# Shaping a minibinder against a colicin D immunity domain

A tryptophan stood out near the C-terminus of the target, a colicin D immunity protein domain-containing protein from Eubacteriales. Its broad indole ring belonged to a site that combined charged helical surfaces with loops rich in aromatic residues. The binder was a helical miniprotein of 92 residues.

Target sequence: MDELKQLFKELFILLEQNGDSSYSSQMKILERVLKIIDGDGDDLEKFSQVACEYKKLFLPKSGLSEFYVWKDELAERKKINDTLETIKKRLWEIFG

Starting binder: QPLSSDELVEIAEEALDEFIENDRKGSPGAIFLANERSDDIFDLIPRMDDAALDVIEAKIKALLDQPQTRRAKYILFDLLDLIEERRKALRQ

This is the structural model for those sequences.
């Protein structure tokens, strides 16, 4: 659960800092995920609930699957989006 | 032996085709392969001369004239920006 909390927290921060109002549904899903992780309860039940929310976040060709951060400077843009792709890849390795 | 200009272009064109093919599949596994191919192209462009850059730019622009996902469009724009950075470096 500690790794999952870190991954979803980093994703929340990236979306909060770099997303716009079109991602409000994904922000709400991320808030739910973090509440599930921080809540009381069985780790297996939490994992199952988070897996369900993950699928809602990363529908093909929609949601966060196509999220890309635009910055004017290529070096900054590349760095941020590489971080994003690392998080997405790790989540896929866990839930995929 | 360093790769020739023609070899760099051939590798980059194949990587571009694989990038688009996998991006269009859209599964999470295919998307990660697409990202690896785009990274390969990012590594190749700084090694190209002006003639090679012209060929790769033309292919990227042709791809942008086709239907693409939002993510693919942004990555193709990133590659165009990198080409322009390489052109500036060659002028110095």
């Amino acid at each position: 659960m500690d790794e999952l909390k870190q991954l979803f927290k980093e994703l929340f921060i990236l979306l909060e800092q770099n997303g716009d109002s079109s991602y409000s549904s994904q922000m709400k899903i991320l808030e739910r995920v973090l509440k599930i992780i921080d809540g009381d309860g069985d780790d297996l039940e939490k994992f199952s609930q988070v897996a369900c929310e993950y699928k809602k976040l990363f529908l093909p060709k929609s949601g966060l699957s196509e999220f890309y951060v635009w910055k004017d400077e290529l070096a900054e843009r590349k760095k941020i989006n590489d971080t994003l792709e690392t998080i997405k890849k790790r989540l896929w390795e866990i839930f995929g | 032996q360093p790769l020739s200009s023609d070899e760099l272009v051939e590798i980059a064109e194949e990587a571009l085709d694989e990038f688009i093919e996998n991006d269009r599949k859209g599964s999470p596994g295919a998307i990660f392969l697409a990202n690896e191919r785009s990274d390969d192209i990012f590594d190749l462009i700084p090694r190209m001369d002006d003639a090679a850059l012209d060929v790769i730019e033309a292919k990227i622009k042709a791809l942008l004239d086709q239907p693409q996902t939002r993510r693919a469009k942004y990555i193709l724009f990133d590659l165009l920006d990198l080409i322009e950075e390489r052109r500036k470096a060659l002028r110095q």

All structures and binding effects described here were predicted by computation, and none was measured. Each mutant carried changes to the binder and was compared with the current lead, the best design up to that point. The first lead was the starting binder, which could not be placed reliably on the target.

## The binder's helical framework

With L82A, in helix 4, computed binding went down. Alanine removed most of a hydrophobic side chain, but neither version had a dependable position on the target, so no particular contact could be blamed.

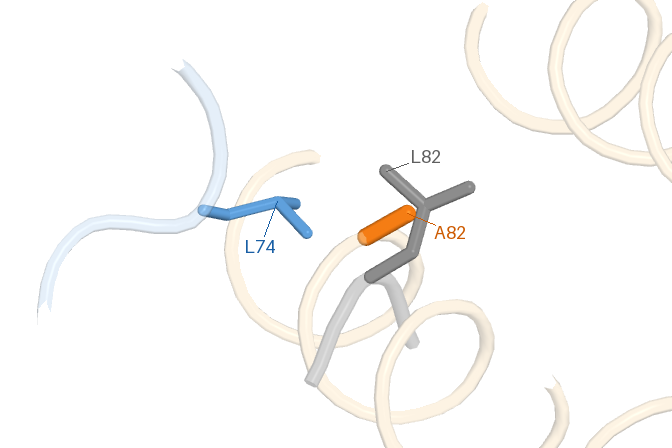
Binder L82A near target L74, with the old side chain gray, the new one orange and target residues blue, as in the other close-ups. Throughout, dashed lines are the polar contacts of just the one model drawn; the text counts only contacts that most of the models share.

R70K, Y74V and E85G, all in helix 4, were together predicted to be damaging. The mutant gave up an aromatic ring and gained a glycine, which generally weakens helices, but its placement was too uncertain to establish a cause.

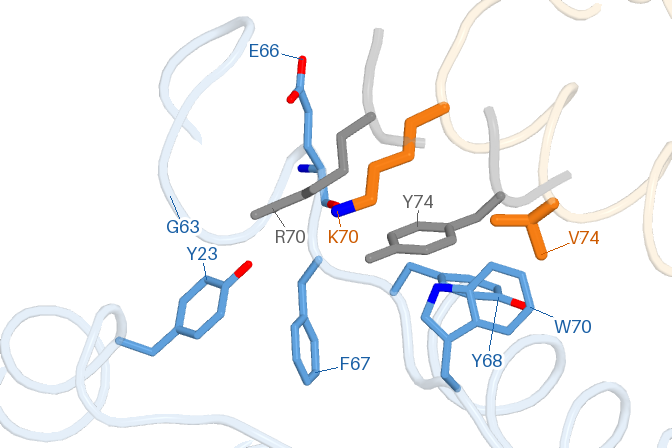
Binder Y74V and R70K, with target residues including E66, F67, Y68 and W70.

Combining R24F in helix 1, E36R in helix 2 and D78R in helix 4 lowered computed binding. Two acidic side chains became basic and a basic one became aromatic, again without a credible model of the complex.

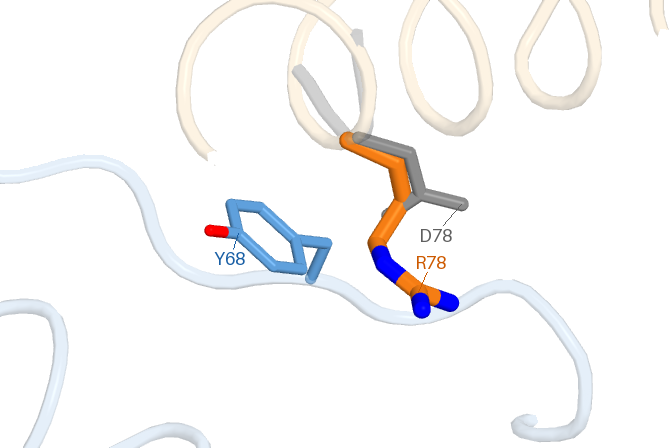
Binder D78R near target Y68, with the old binder laid onto the new pose.

F32Y, in helix 2, was predicted to be damaging. It added only a hydroxyl to the ring, and the docking remained too doubtful to show why that mattered.

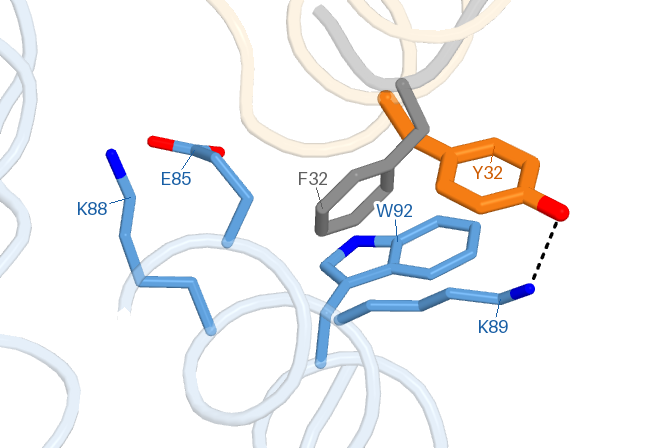
Binder F32Y beside target E85, K88, K89 and W92.

P28E, early in helix 2, left computed binding about level. Exchanging a rigid proline for a flexible acid did not resolve the binder's position.

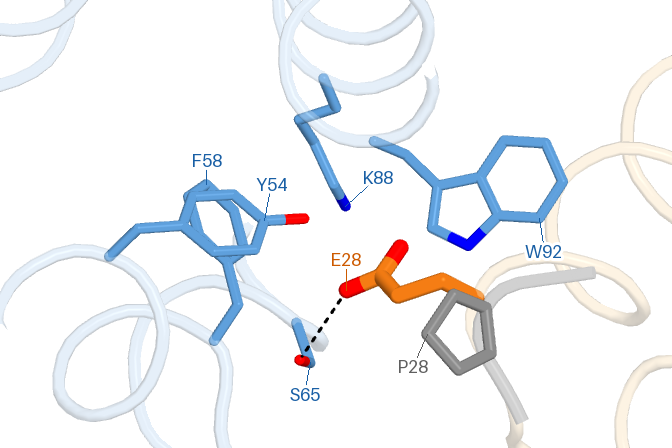
Binder P28E among target Y54, F58, S65, K88 and W92.

F77M, in helix 4, was predicted to be tolerated. Methionine preserved hydrophobic character, although with no settled interface this said little about the position's needs.

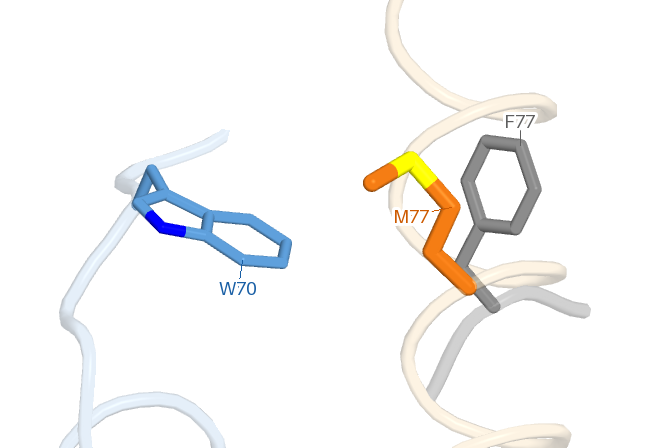
Binder F77M beside target W70.

For F42E, in helix 2, computed binding fell. A nonpolar ring became a carboxylate, but there were no trustworthy contacts to compare, and the starting binder remained the lead.

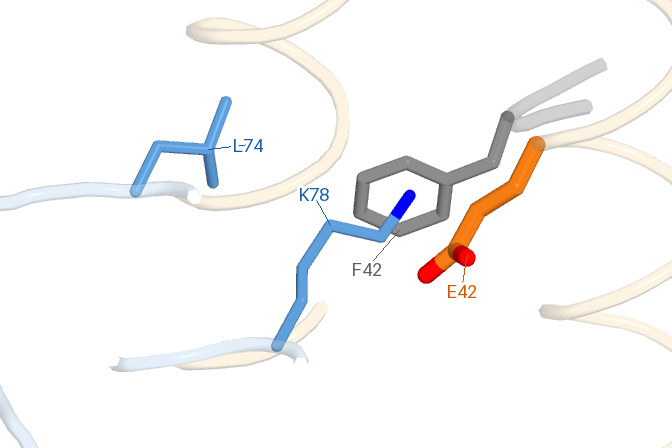
Binder F42E near target L74 and K78.

D23Q in helix 1, N35T in helix 2 and T69S in a loop together sent computed binding sharply up, and the binder now took a defined position. Its S69 formed a hydrogen bond with target E66, while Q23 grazed that same glutamate and T35 brushed target E85. Removing an acid near E66 may have eased repulsion, but no change could be credited individually. This mutant became the current lead.

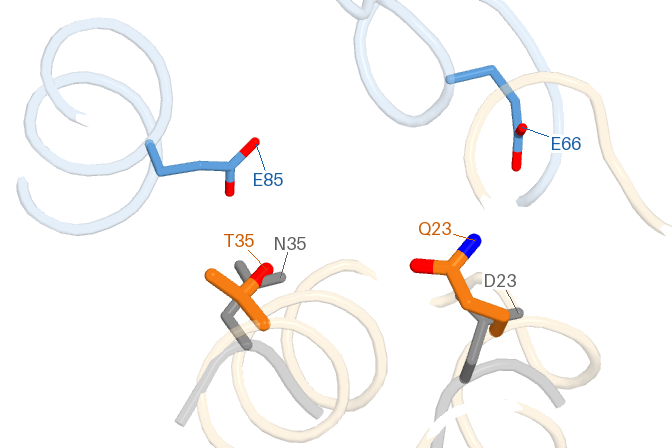
Binder N35T and D23Q with target E66 and E85.

## Helix 2 and the target's helical face

F32I was predicted to be advantageous. Like the phenylalanine, the isoleucine lay against target K88, K89 and W92, where the indole and the lysines' hydrocarbon stems offered nonpolar surface. The differences appeared nearby: binder T35 gained a hydrogen bond to target E85, binder E36 formed a salt bridge with target K89, and binder P28 traded target W92 for F58. The smaller side chain probably let helix 2 seat more comfortably. F32I joined the three earlier changes in the current lead.

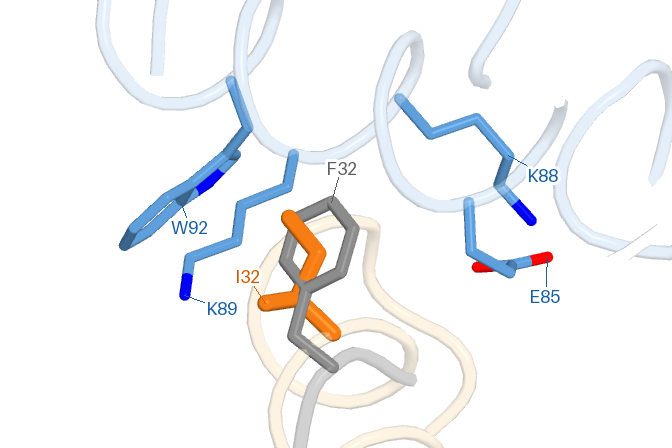
Binder F32I beside target E85, K88, K89 and W92.

With F42Y, F77A and L82Y, computed binding went down. Binder F42 had rested against target L74 and K78, whereas the tyrosine only skimmed target Y68 and K78. Binder A77 still met target W70 and binder Y82 still met target L74, but binder D78 lost its packing against that leucine. A poorer fit around target L74 may have outweighed the accompanying relief of a close approach between two acids, binder D39 and target D82.

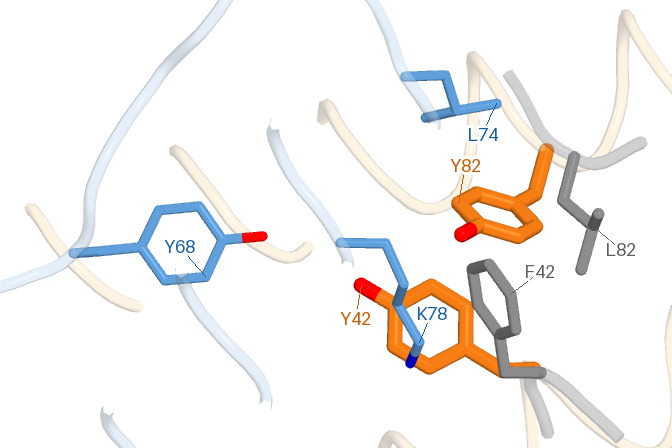
Binder F42Y and L82Y with target Y68, L74 and K78.

A30E, T35N and R70K were predicted to be tolerated as a set, and the lead was retained. Binder position 30 had no lasting contact in either form, and position 70 stayed at the fringe of target E66. The asparagine at 35 still leaned on target E85 but lacked threonine's hydrogen bond, suggesting that this bond was dispensable here.

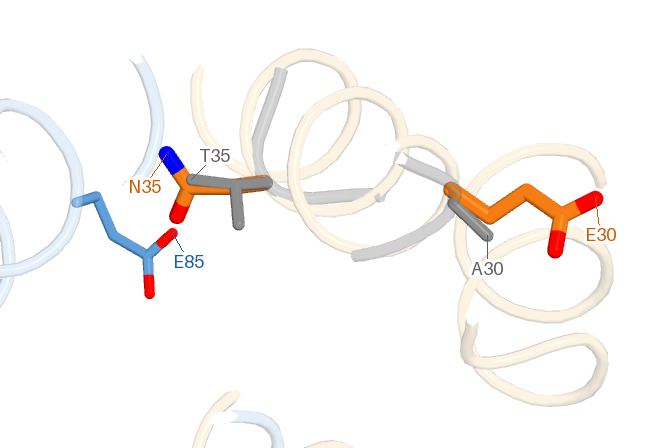
Binder T35N and A30E, with target E85.

I32Y, T35K and D39H, all in helix 2, were predicted to be severely damaging. The mutant could no longer be placed with confidence. Its changes had altered the side chain against target K88, K89 and W92, the partner of target E85, and the aspartate that formed a salt bridge with target K78. Returning a bulky ring to position 32 was one plausible cause among the three.

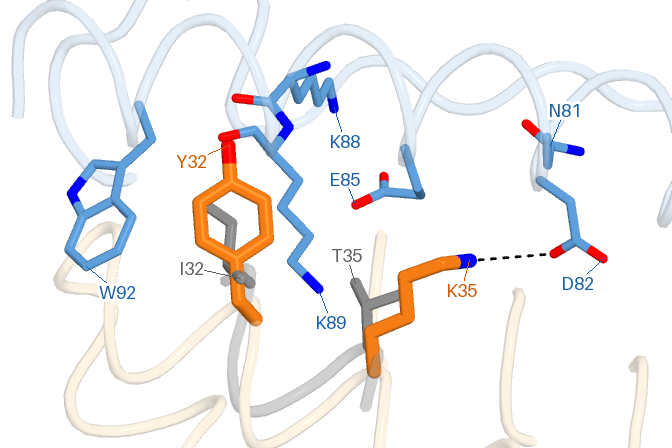
Binder I32Y and T35K, with target residues including D82, E85, K88, K89 and W92.

Computed binding dropped steeply with P28Y, T35K and R71N. Where the proline had touched target F58, the tyrosine also reached Y54, K88 and W92 and hydrogen-bonded to the K88 backbone. Binder K35 paired with target D82 but came close to the like charge of target K78, and it lost the hydrogen bond to target E85. In helix 4, binder R71 had lain along target E66 and Y68 and formed a salt bridge with target E85; asparagine offered only a backbone hydrogen bond to E66. The new contacts apparently could not repay these losses.

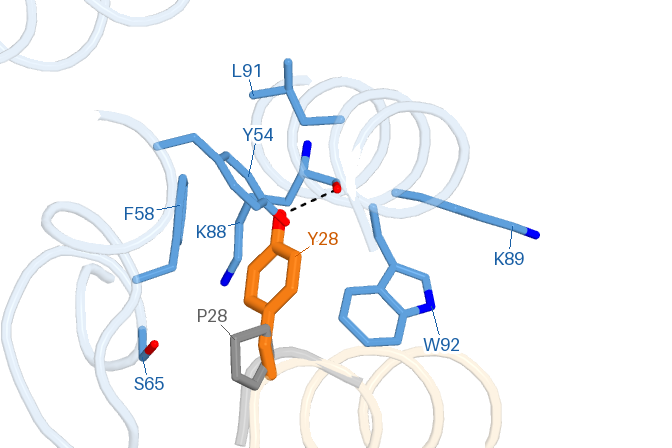
Binder P28Y, with target residues including Y54, F58, K88 and W92.

## Helix 4 and the target's aromatic loop

R71H alone was predicted to be damaging. Histidine kept the packing against target E66 and Y68 but lost the salt bridge with target E85. Although arginine had sat near the positive charge of target K88, its ion pair seemed worth that cost. The shorter, mostly neutral histidine could not supply it, and neither had asparagine.

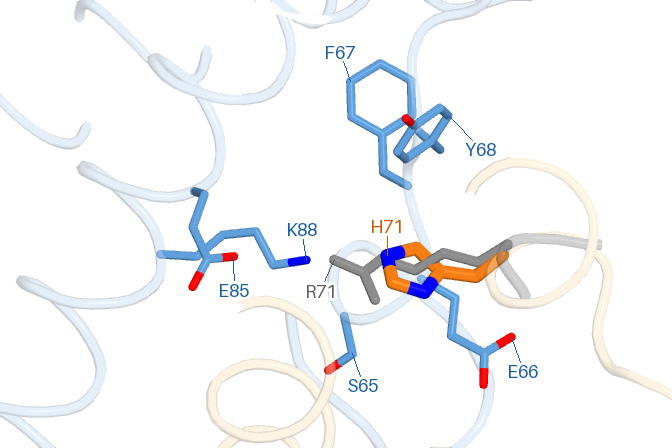
Binder R71H, with target residues including E66, Y68, E85 and K88.

P28A, Y74A and D78N together brought computed binding down. Binder A28 made only glancing contact with target Y54, F58, S65 and W92. Binder A74 still touched target Y68 and W70, though with far less surface to offer than tyrosine. Binder N78 kept the aspartate's hydrogen bond to target Y68 and its contact with target L74, but the salt bridge with target R77 became a hydrogen bond. Thinner packing and the missing charge could both have contributed.

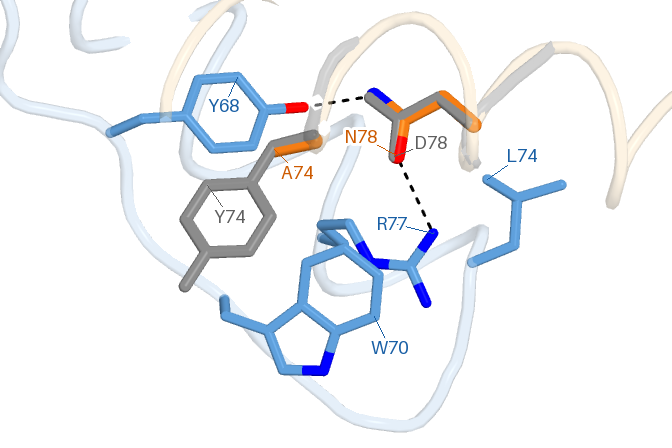
Binder D78N and Y74A with target Y68, W70, L74 and R77.

## Helix 2 and its flanks

I31L in helix 2, L64K in helix 3 and P67V in a loop made little difference to computed binding, and they were not kept. Binder L31 settled against target S65, whereas isoleucine had lightly touched S65, E85 and K88. Positions 64 and 67 made no persistent target contact before or after, which probably explained their latitude.

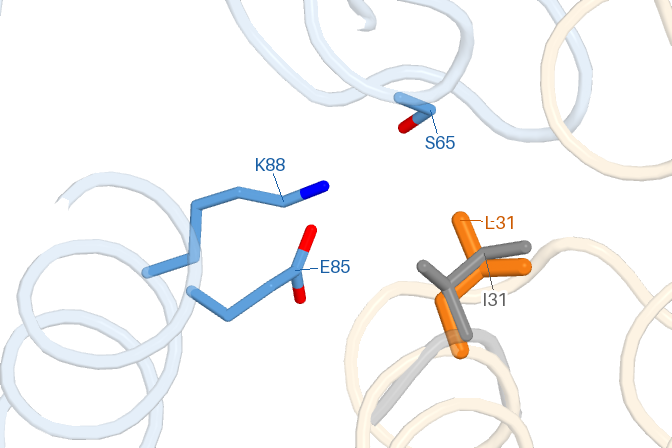
Binder I31L near target S65, E85 and K88.

With I32F, F42L and Y74R, computed binding went far down, and the binder's placement became uncertain. The mutant reversed the favorable change at 32 and replaced two rings, one facing target L74 and K78 and the other facing target Y68 and W70. An earlier lead had docked with F32, so that reversal alone was unlikely to explain the whole loss.

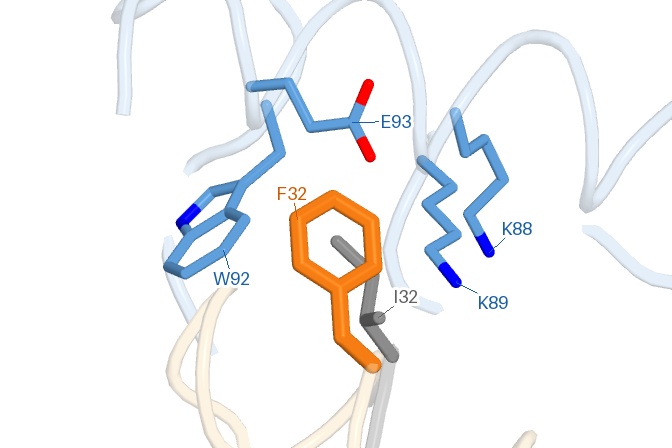
Binder I32F near target K88, K89, W92 and E93, with the mutant laid onto the earlier design's pose.

P28I, I32T and F42Y were predicted to be highly damaging. Binder I28 added target W92 to its contact with F58, but the smaller, more polar T32 kept only target K89, losing K88 and W92. Binder Y42 retained target K78 and again failed to engage L74, while binder R71 slipped away from target E66. Weaker nonpolar packing at both 32 and 42 was a likely reason.

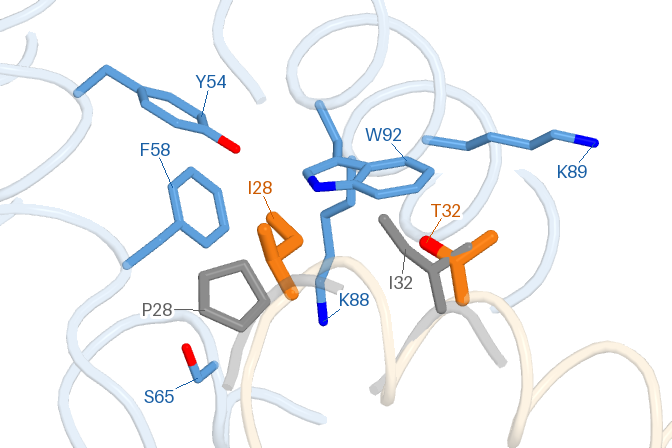
Binder P28I and I32T, with target residues including F58, K88, K89 and W92.

R24Q, in helix 1, was predicted to be tolerated and did not displace the lead. Both residues bonded to target K61 through the binder's backbone, an interaction that did not require arginine's charge.

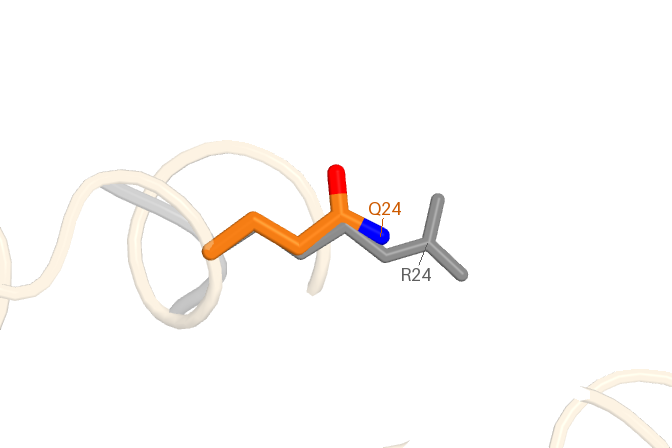
Binder R24Q, with no target residue close enough to be drawn.

## The interface as a whole

The best design carried D23Q, F32I, N35T and T69S. Its computed binding was far above that of the starting binder, and its interface was modelled with confidence.

Final binder: QPLSSDELVEIAEEALDEFIENQRKGSPGAIILATERSDDIFDLIPRMDDAALDVIEAKIKALLDQPQSRRAKYILFDLLDLIEERRKALRQ

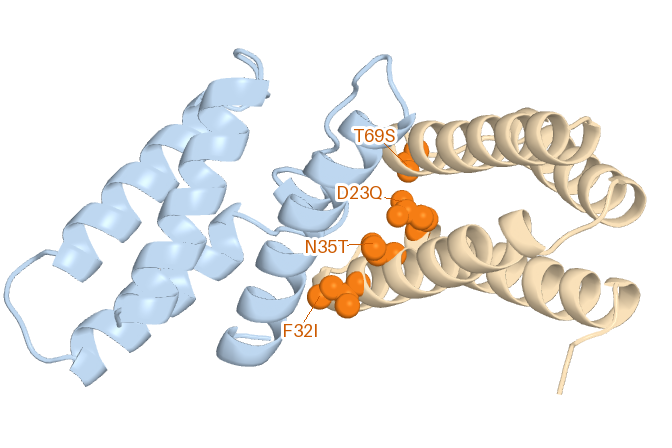
The whole final complex, with the target pale blue, the binder pale orange and the side chains that differ from the start as orange spheres.

The predictions favored an interface carried by binder helices 2 and 4, with the clearest evidence at two positions tested singly. Position 32 suited a medium-sized aliphatic side chain, isoleucine, against target K88, K89 and W92. Position 71 suited a long cation, arginine, able to lie along target E66 and Y68 while reaching E85.

Other preferences rested on combined changes or on the final model. Nonpolar contacts came from binder P28 at target F58, binder F42 and L82 at target L74, and binder Y74, I75 and F77 around target Y68 and W70. Acids answered the target's basic residues: binder E36 paired with target K89, binder D39 with target K78, and binder D78 and D81 with target R77. A small polar residue sufficed at binder position 35, while binder residues 24 and 26 held target K61 through their backbones.

The predictions argued against aromatic rings at 32 and against losing the arginine at 71. Less directly, they disfavored threonine at 32, lysine at 35, replacing the rings at 42 and 74, and removing the acids at 39 and 78. Extra contacts at position 28 did not rescue mutants that had given up packing or salt bridges elsewhere.